The starting design is a nanobody that sits mainly against a helical face of its target, a type II toxin-antitoxin system RelE/ParE family toxin from Fangia hongkongensis.

Target: MIKTFKHKGLKQLWEHGVSRGVQQKHVEKLLSILTALDNISNEQEILTLFYRLRPHQLHGKRNSWALDVNGNWRLTFELIDGDVYIVDYRDYH

Starting design: QVQLVESGGGLVQAGGSLRLACIASGRGVSSLNRAWFRQAPGKEREFVAAIRWSSGSTYYGESVKGRFTISRDNAKNTVYLQMNRLKPEDTAVYFCAAGFFFDSRITSPSDVHFWGQGTQVTVSS

Backbone model:
């Protein structure tokens, strides 16, 4: 279950359906990824569900994951005891 | 939890028509693409048709193209499969399937995150 967000626009999208804080072209894919994150409980599910998004753990950070969403844009989060924290979405360029 | 419930299966004579429905429930179902797969006894699940939930774009397996139509009712979270000119070869359990928008389409069982329980379709000679 998703518990916390770092990205406020993504939080508004997930909790209220408000897309003002994210690029319109990313909304469909982001909602799908967030829905998947809300339904996972372990690391194996990250690898199997998101395999086409090149899931990987962040170096030097326990439980931290990154997904390649669009071009240089990445979605990051922490998975702790089946819950998802600190969901963020950034352009890495 | 996301749940998918199929209906509309049954026995039909060759050349006949049948309409399947699948109602999706649970949080986030409006963010899932939908598809139909089928499985005949002793065979692997076969892709039948898919629809991108947001745009309504449709895709069909070669064996059903021109005979089957996938459609949606967004307000009811329901996907339909209209099956026309049915053949004995179409006899199978038909499964409703759902998958995430981050893939462009659902055409393989590995793309599916949620499955329905299936509904039997039997086409007699």
């Amino acid at each position: 279950m998703i518990k916390t967000f770092k990205h406020k626009g993504l939080k508004q999208l997930w909790e209220h359906g408000v897309s003002r804080g994210v690029q319109q072209k990313h909304v469909e894919k982001l909602l799908s990824i967030l829905t998947a994150l809300d339904n996972i409980s372990n690391e194996q599910e990250i690898l199997t569900l998101f395999y086409r998004l090149r899931p990987h753990q962040l170096h030097g950070k326990r439980n931290s994951w990154a997904l390649d969403v669009n071009g240089n844009w990445r979605l990051t989060f922490e998975l702790i005891d089946g819950d998802v924290y600190i969901v963020d979405y950034r352009d890495y360029h | 939890q996301v749940q998918l419930v199929e209906s509309g299966g049954g026995l039909v004579q060759a050349g006949g028509s049948l309409r399947l429905a699948c109602i999706a429930s649970g949080r986030g179902v409006s963010s899932l693409n939908r598809a139909w797969f089928r499985q005949a006894p002793g065979k692997e699940r076969e892709f039948v048709a898919a629809i991108r939930w947001s745009s309504g774009s449709t895709y069909y397996g070669e064996s059903v193209k021109g005979r089957f139509t996938i459609s949606r009712d967004n307000a009811k979270n329901t996907v339909y499969l209209q099956m026309n000119r049915l053949k004995p070869e179409d006899t199978a359990v038909y499964f409703c399937a759902a998958g995430f928008f981050f893939d462009s389409r659902i055409t393989s069982p590995s793309d599916v995150h949620f499955w329905g329980q299936g509904t039997q379709v039997t086409v007699s000679s």

Numbering is sequential along each chain, not an antibody scheme. The binder's CDR3 lays F100, F101 and F102 across the target's E28 to A36 stretch, reaching L49 and F50. CDR1 touches target W14, L31 and S32, while CDR2 forms a salt bridge and a hydrogen bond with target E28. All structures and binding outcomes here are predicted, not measured.

## Design 1

The binder mutations R to Y at position 27, F to Y at 101 and F to N at 102 are together predicted to be detrimental. The original residues pack on target W14, E28, S32 and a hydrophobic patch of I33, L49 and F50. The variant has no reliable pose, so the cause is unresolved.

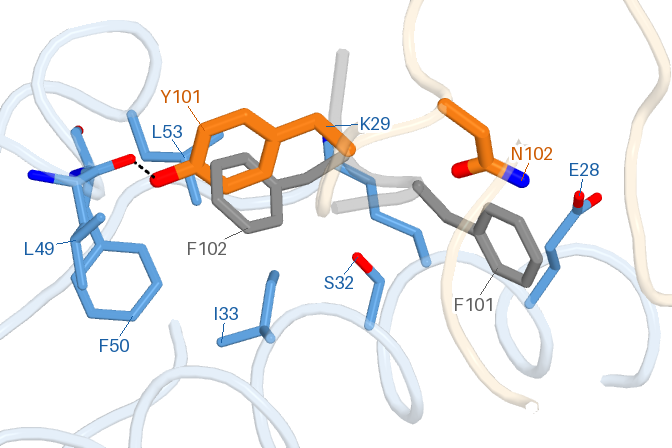
F to N at 102 and F to Y at 101 near target E28, S32, I33 and F50, with old side chains gray, new ones orange and target residues blue. In every panel, a dashed line is a polar contact in that particular model; the text goes by what most predictions agree on, which may be fewer bonds.

## Design 2

For S to N at position 31, P to V at 109 and S to K at 110, the prediction is essentially unchanged affinity. Binder N31 keeps target L31 and trades packing on S32 for a hydrogen bond to T35. The other two positions stay peripheral.

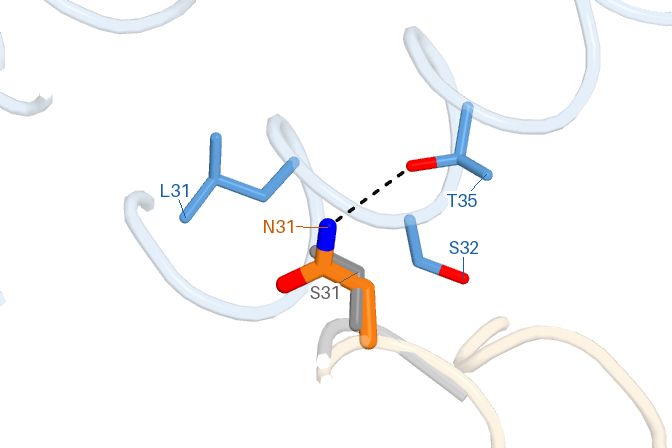
S to N at 31, with target L31, S32 and T35.

## Design 3

G to L at position 28, S to E at 31 and D to N at 103 tie with the starting design in predicted binding. Binder L28 and E31 pack on target N39 and T35, respectively. N103 loses the salt bridge to target R52, and packing on target W14 disappears, so gains and losses may cancel.

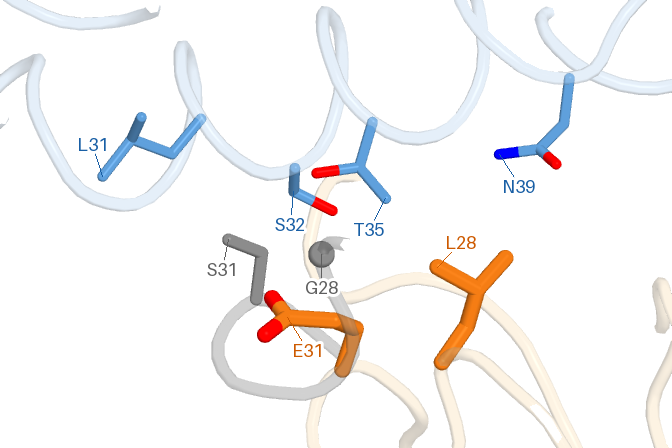
S to E at 31 and G to L at 28, with target L31, S32, T35 and N39.

## Design 4

F to S at position 114 is computed to be detrimental. The binder's ring packs on target N39, and with serine no dependable pose emerges, suggesting that this packing helps seat the nanobody.

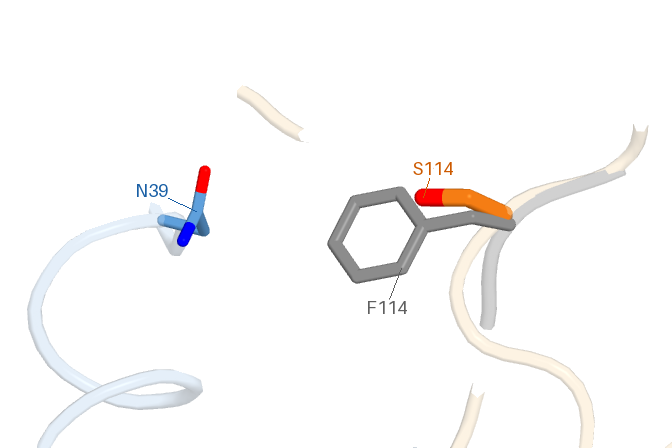
F to S at 114 beside target N39, with the variant laid onto the earlier pose.

## Design 5

With S to N at position 31, F to L at 100 and F to A at 101, the predicted outcome is a gain of affinity. Binder N31 hydrogen-bonds to target T35, and A101 retains the backbone hydrogen bond to target S32. L100 takes over target I33 and F50 from F102, which shifts toward target R52. Binder V2 and L32 also engage target N39 and T35, respectively.

Smaller side chains may let the loop settle better, although no single mutation can be credited. All three carry forward.

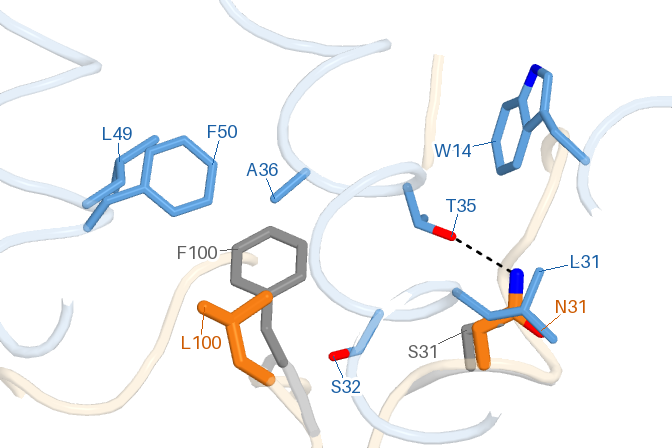
F to L at 100 and S to N at 31, with target L31, S32, T35, L49 and F50.

## Design 6

Set against the best design so far, G to Q at position 28 loses in predicted binding. Glutamine keeps the backbone hydrogen bond to target T35 and adds contacts with W14, but binder F102 leaves target R52. The added contacts evidently do not ensure a gain.

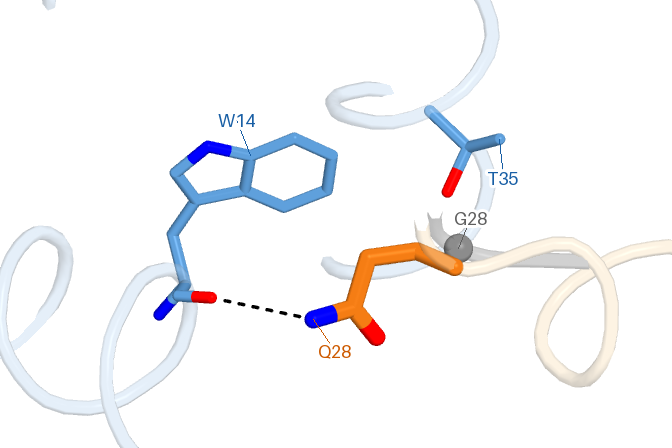
G to Q at 28, with target W14 and T35.

## Design 7

The verdict on F to Q at position 114 is a predicted detriment. Packing on target N39 disappears, as does binder H113's hydrogen bond to the target L49 backbone. As with serine, a polar side chain appears a poor substitute for the ring.

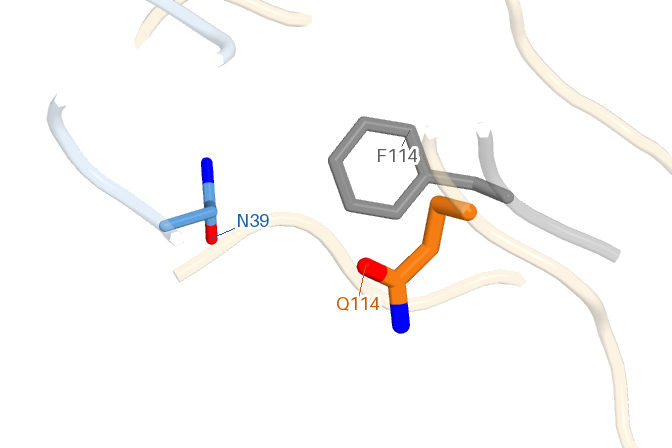
F to Q at 114, with target N39.

## Design 8

R to N at binder position 52 yields no real change in predicted affinity. The salt bridge to target E28 dwindles to a faint contact, so that charge pair seems dispensable.

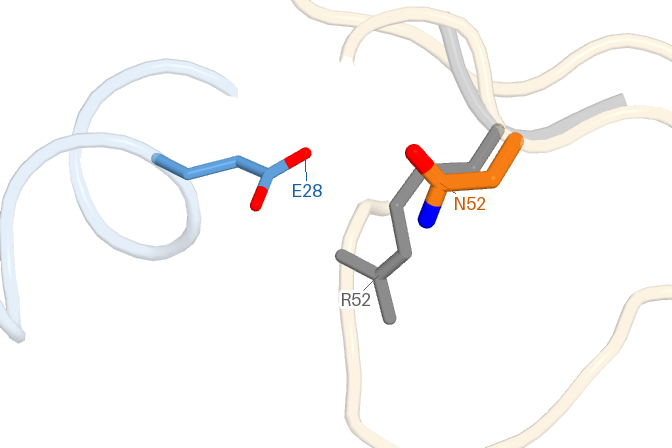
R to N at binder position 52, with target E28.

## Design 9

R to L at binder position 52 trails the best design so far in predicted binding. Leucine has no stable target contact, and binder N31 loses its hydrogen bond to target T35. Since asparagine is tolerated, polarity near target E28 may matter more than charge.

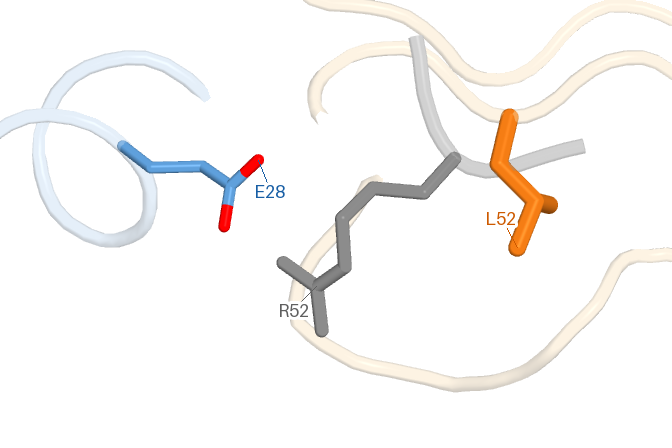
R to L at binder position 52, with target E28.

## Design 10

D to E at position 103 is computed to be inconsequential. Both acids form a salt bridge with target R52, and the longer one adds packing without evident benefit.

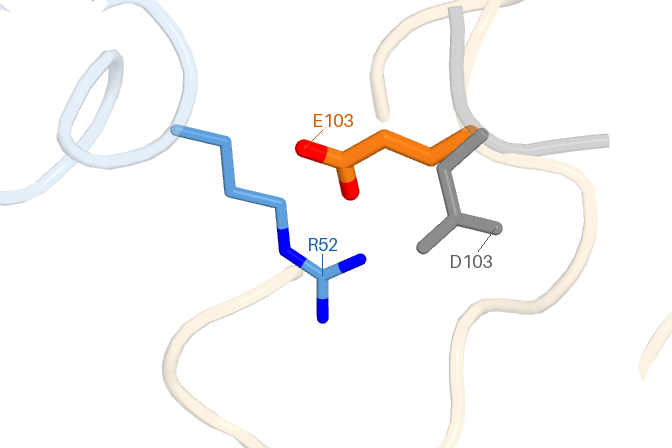
D to E at 103, with target R52.

## Design 11

For F to E at position 102, the prediction is a gain of affinity, and the mutation carries forward. Phenylalanine packs on target K29, R52 and L53, whereas glutamate only grazes them. The contacts do not explain the gain, though the ring may be too bulky here.

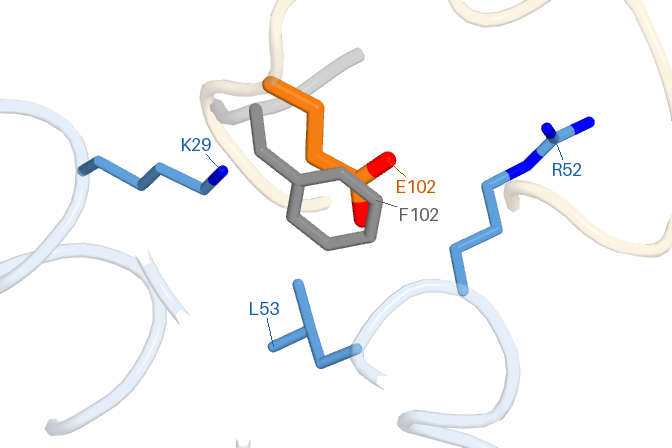
F to E at 102, with target K29, R52 and L53.

## Design 12

With S to G at position 104, D to E at 111 and H to E at 113, the predicted advantage stays with the best design so far. Binder G104 has no steady contact, and E111 loses a salt bridge to target R52. E113 leaves target L49 for S32 and A36, while binder A101 loses its backbone hydrogen bond to S32, possibly through competition.

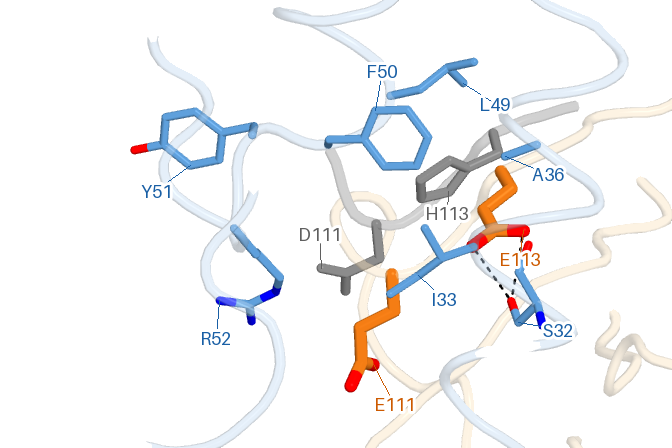
H to E at 113 and D to E at 111, with target S32, A36, L49 and R52.

## Design 13

G to Q at position 28, now alongside binder E102, is predicted to be strongly detrimental. Glutamine displaces binder R27 from target W14 and loses the backbone hydrogen bond to target T35. New salt bridges to target D38 and K29 apparently cannot compensate.

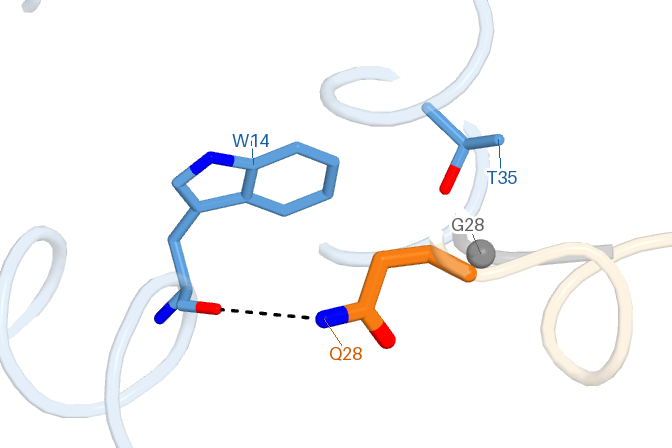
G to Q at 28, with target W14 and T35.

## Design 14

N to H at position 31, N to S at 33 and V to P at 112 bring a predicted loss of affinity. Binder H31 hydrogen-bonds to target E28 instead of T35, and binder R52, S54 and A101 all lose E28, perhaps crowded out. Positions 33 and 112 contribute little contact before or after.

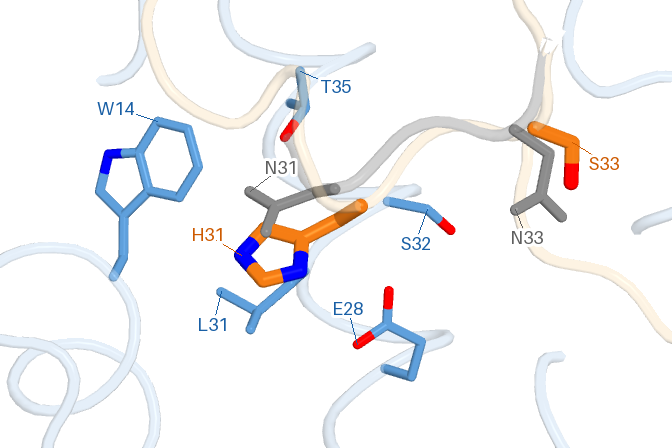
N to H at 31 and N to S at 33, with target E28, L31 and T35.

## Design 15

E to L at position 102 holds a large predicted advantage over the best design so far and carries forward. Leucine packs on target K29 and R52, which glutamate only brushes. It plausibly fits against their long hydrocarbon stems without phenylalanine's bulk.

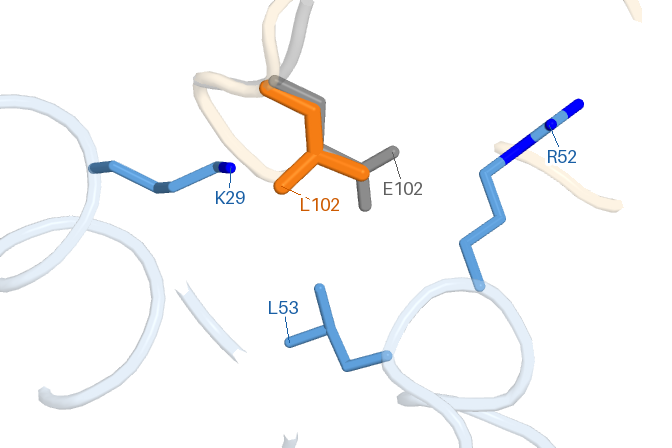
E to L at 102, with target K29, R52 and L53.

## Design 16

R to K at position 27, A to I at 101 and L to F at 102 are computed to be strongly detrimental. Binder K27 still packs on target W14 but loses the hydrogen bond to its backbone. I101 and F102 add packing on target S32 and L53, respectively, yet may crowd CDR3. Their individual effects are unresolved.

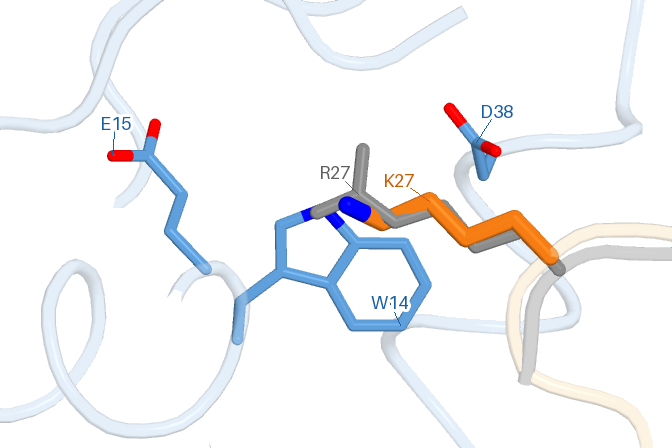
R to K at 27, with target W14, E15 and D38.

## Design 17

For L to I at position 32, R to K at 52 and L to F at 100, the prediction is a large loss of affinity. Binder I32 and K52 barely reach target T35 and E28, respectively. F100 moves from target S32, I33 and F50 to T35, A36 and L49, and binder G28 loses its hydrogen bond to T35.

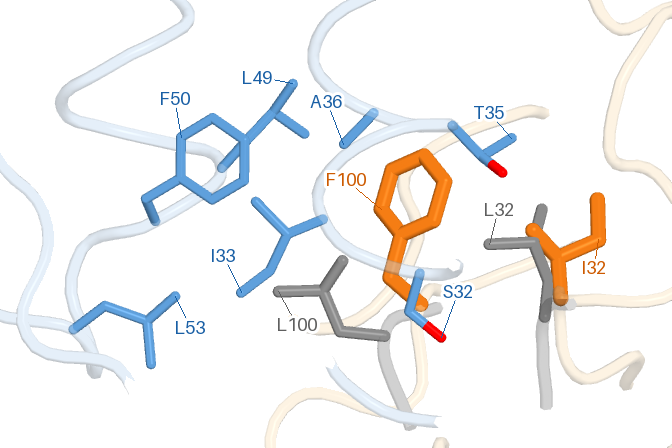
L to F at 100 and L to I at 32, with target S32, I33, T35 and F50.

## Design 18

L to T at position 32 falls far behind the best design so far in predicted binding. Leucine packs on target S32 and T35, while threonine gives no trustworthy pose. Like isoleucine, it branches near the backbone and may lack the shape to fill this space.

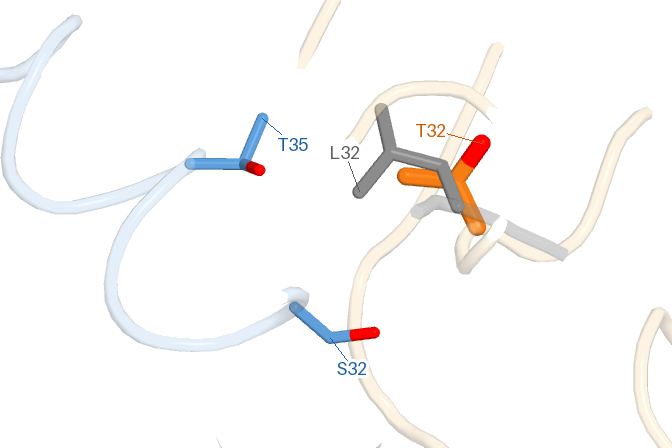
L to T at binder position 32, with target S32 and T35.

## Design 19

R to Q at position 27, R to H at 52 and L to Y at 100 are predicted to be strongly detrimental. Binder Q27 preserves the contacts with target W14, but H52 loses target E28. Y100, like phenylalanine, lies on target T35, A36 and L49 rather than I33 and F50. The pose shifts, breaking binder V2's and G28's hydrogen bonds to the target.

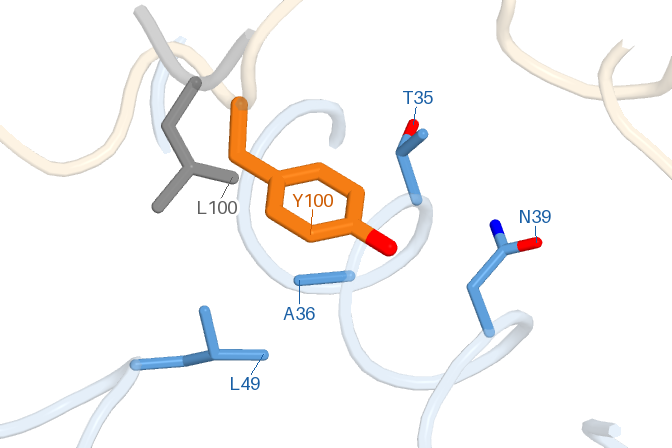
L to Y at 100 near target T35, A36, N39 and L49, with the old binder laid onto the new pose.

## What the predictions favor

The best overall is design 15, with a confidently modelled interface and far better predicted binding than the start. It carries N31, L100, A101 and L102.

Final design: QVQLVESGGGLVQAGGSLRLACIASGRGVSNLNRAWFRQAPGKEREFVAAIRWSSGSTYYGESVKGRFTISRDNAKNTVYLQMNRLKPEDTAVYFCAAGLALDSRITSPSDVHFWGQGTQVTVSS

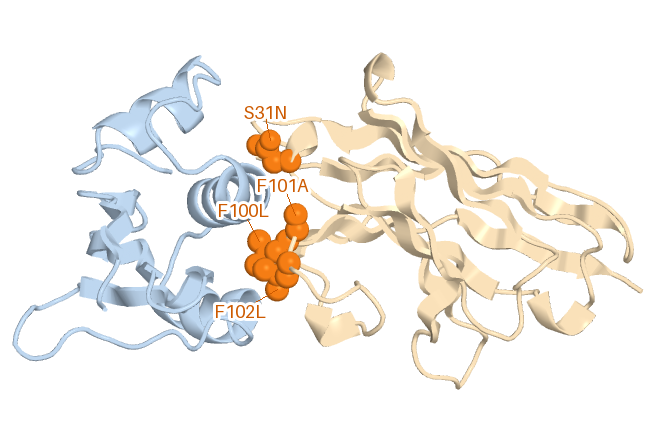
The final complex, with the target pale blue, the binder pale orange and side chains that differ from the start as orange spheres.

The predictions favor a compact, aliphatic CDR3: L100 against target I33 and F50, A101 with its backbone bonded to target S32, and L102 along target K29 and R52. Only position 102 is tested alone, and there leucine beats glutamate, which beats phenylalanine.

Around this core, they favor binder L32 packing on target S32 and T35, G28 and N31 hydrogen-bonding to T35, and the F114 ring on target N39. Binder R27 on target W14, H113 on target L49 and D111 paired with target R52 are retained, though never varied alone. Binder position 52 appears to need polarity near target E28, and position 103 accepts either acid.

The predictions argue against glutamine at binder position 28, threonine at 32, leucine at 52, serine or glutamine at 114 and, less certainly, aromatic rings at 100. Added contacts or salt bridges seem to help little when they displace this packing and its backbone hydrogen bonds.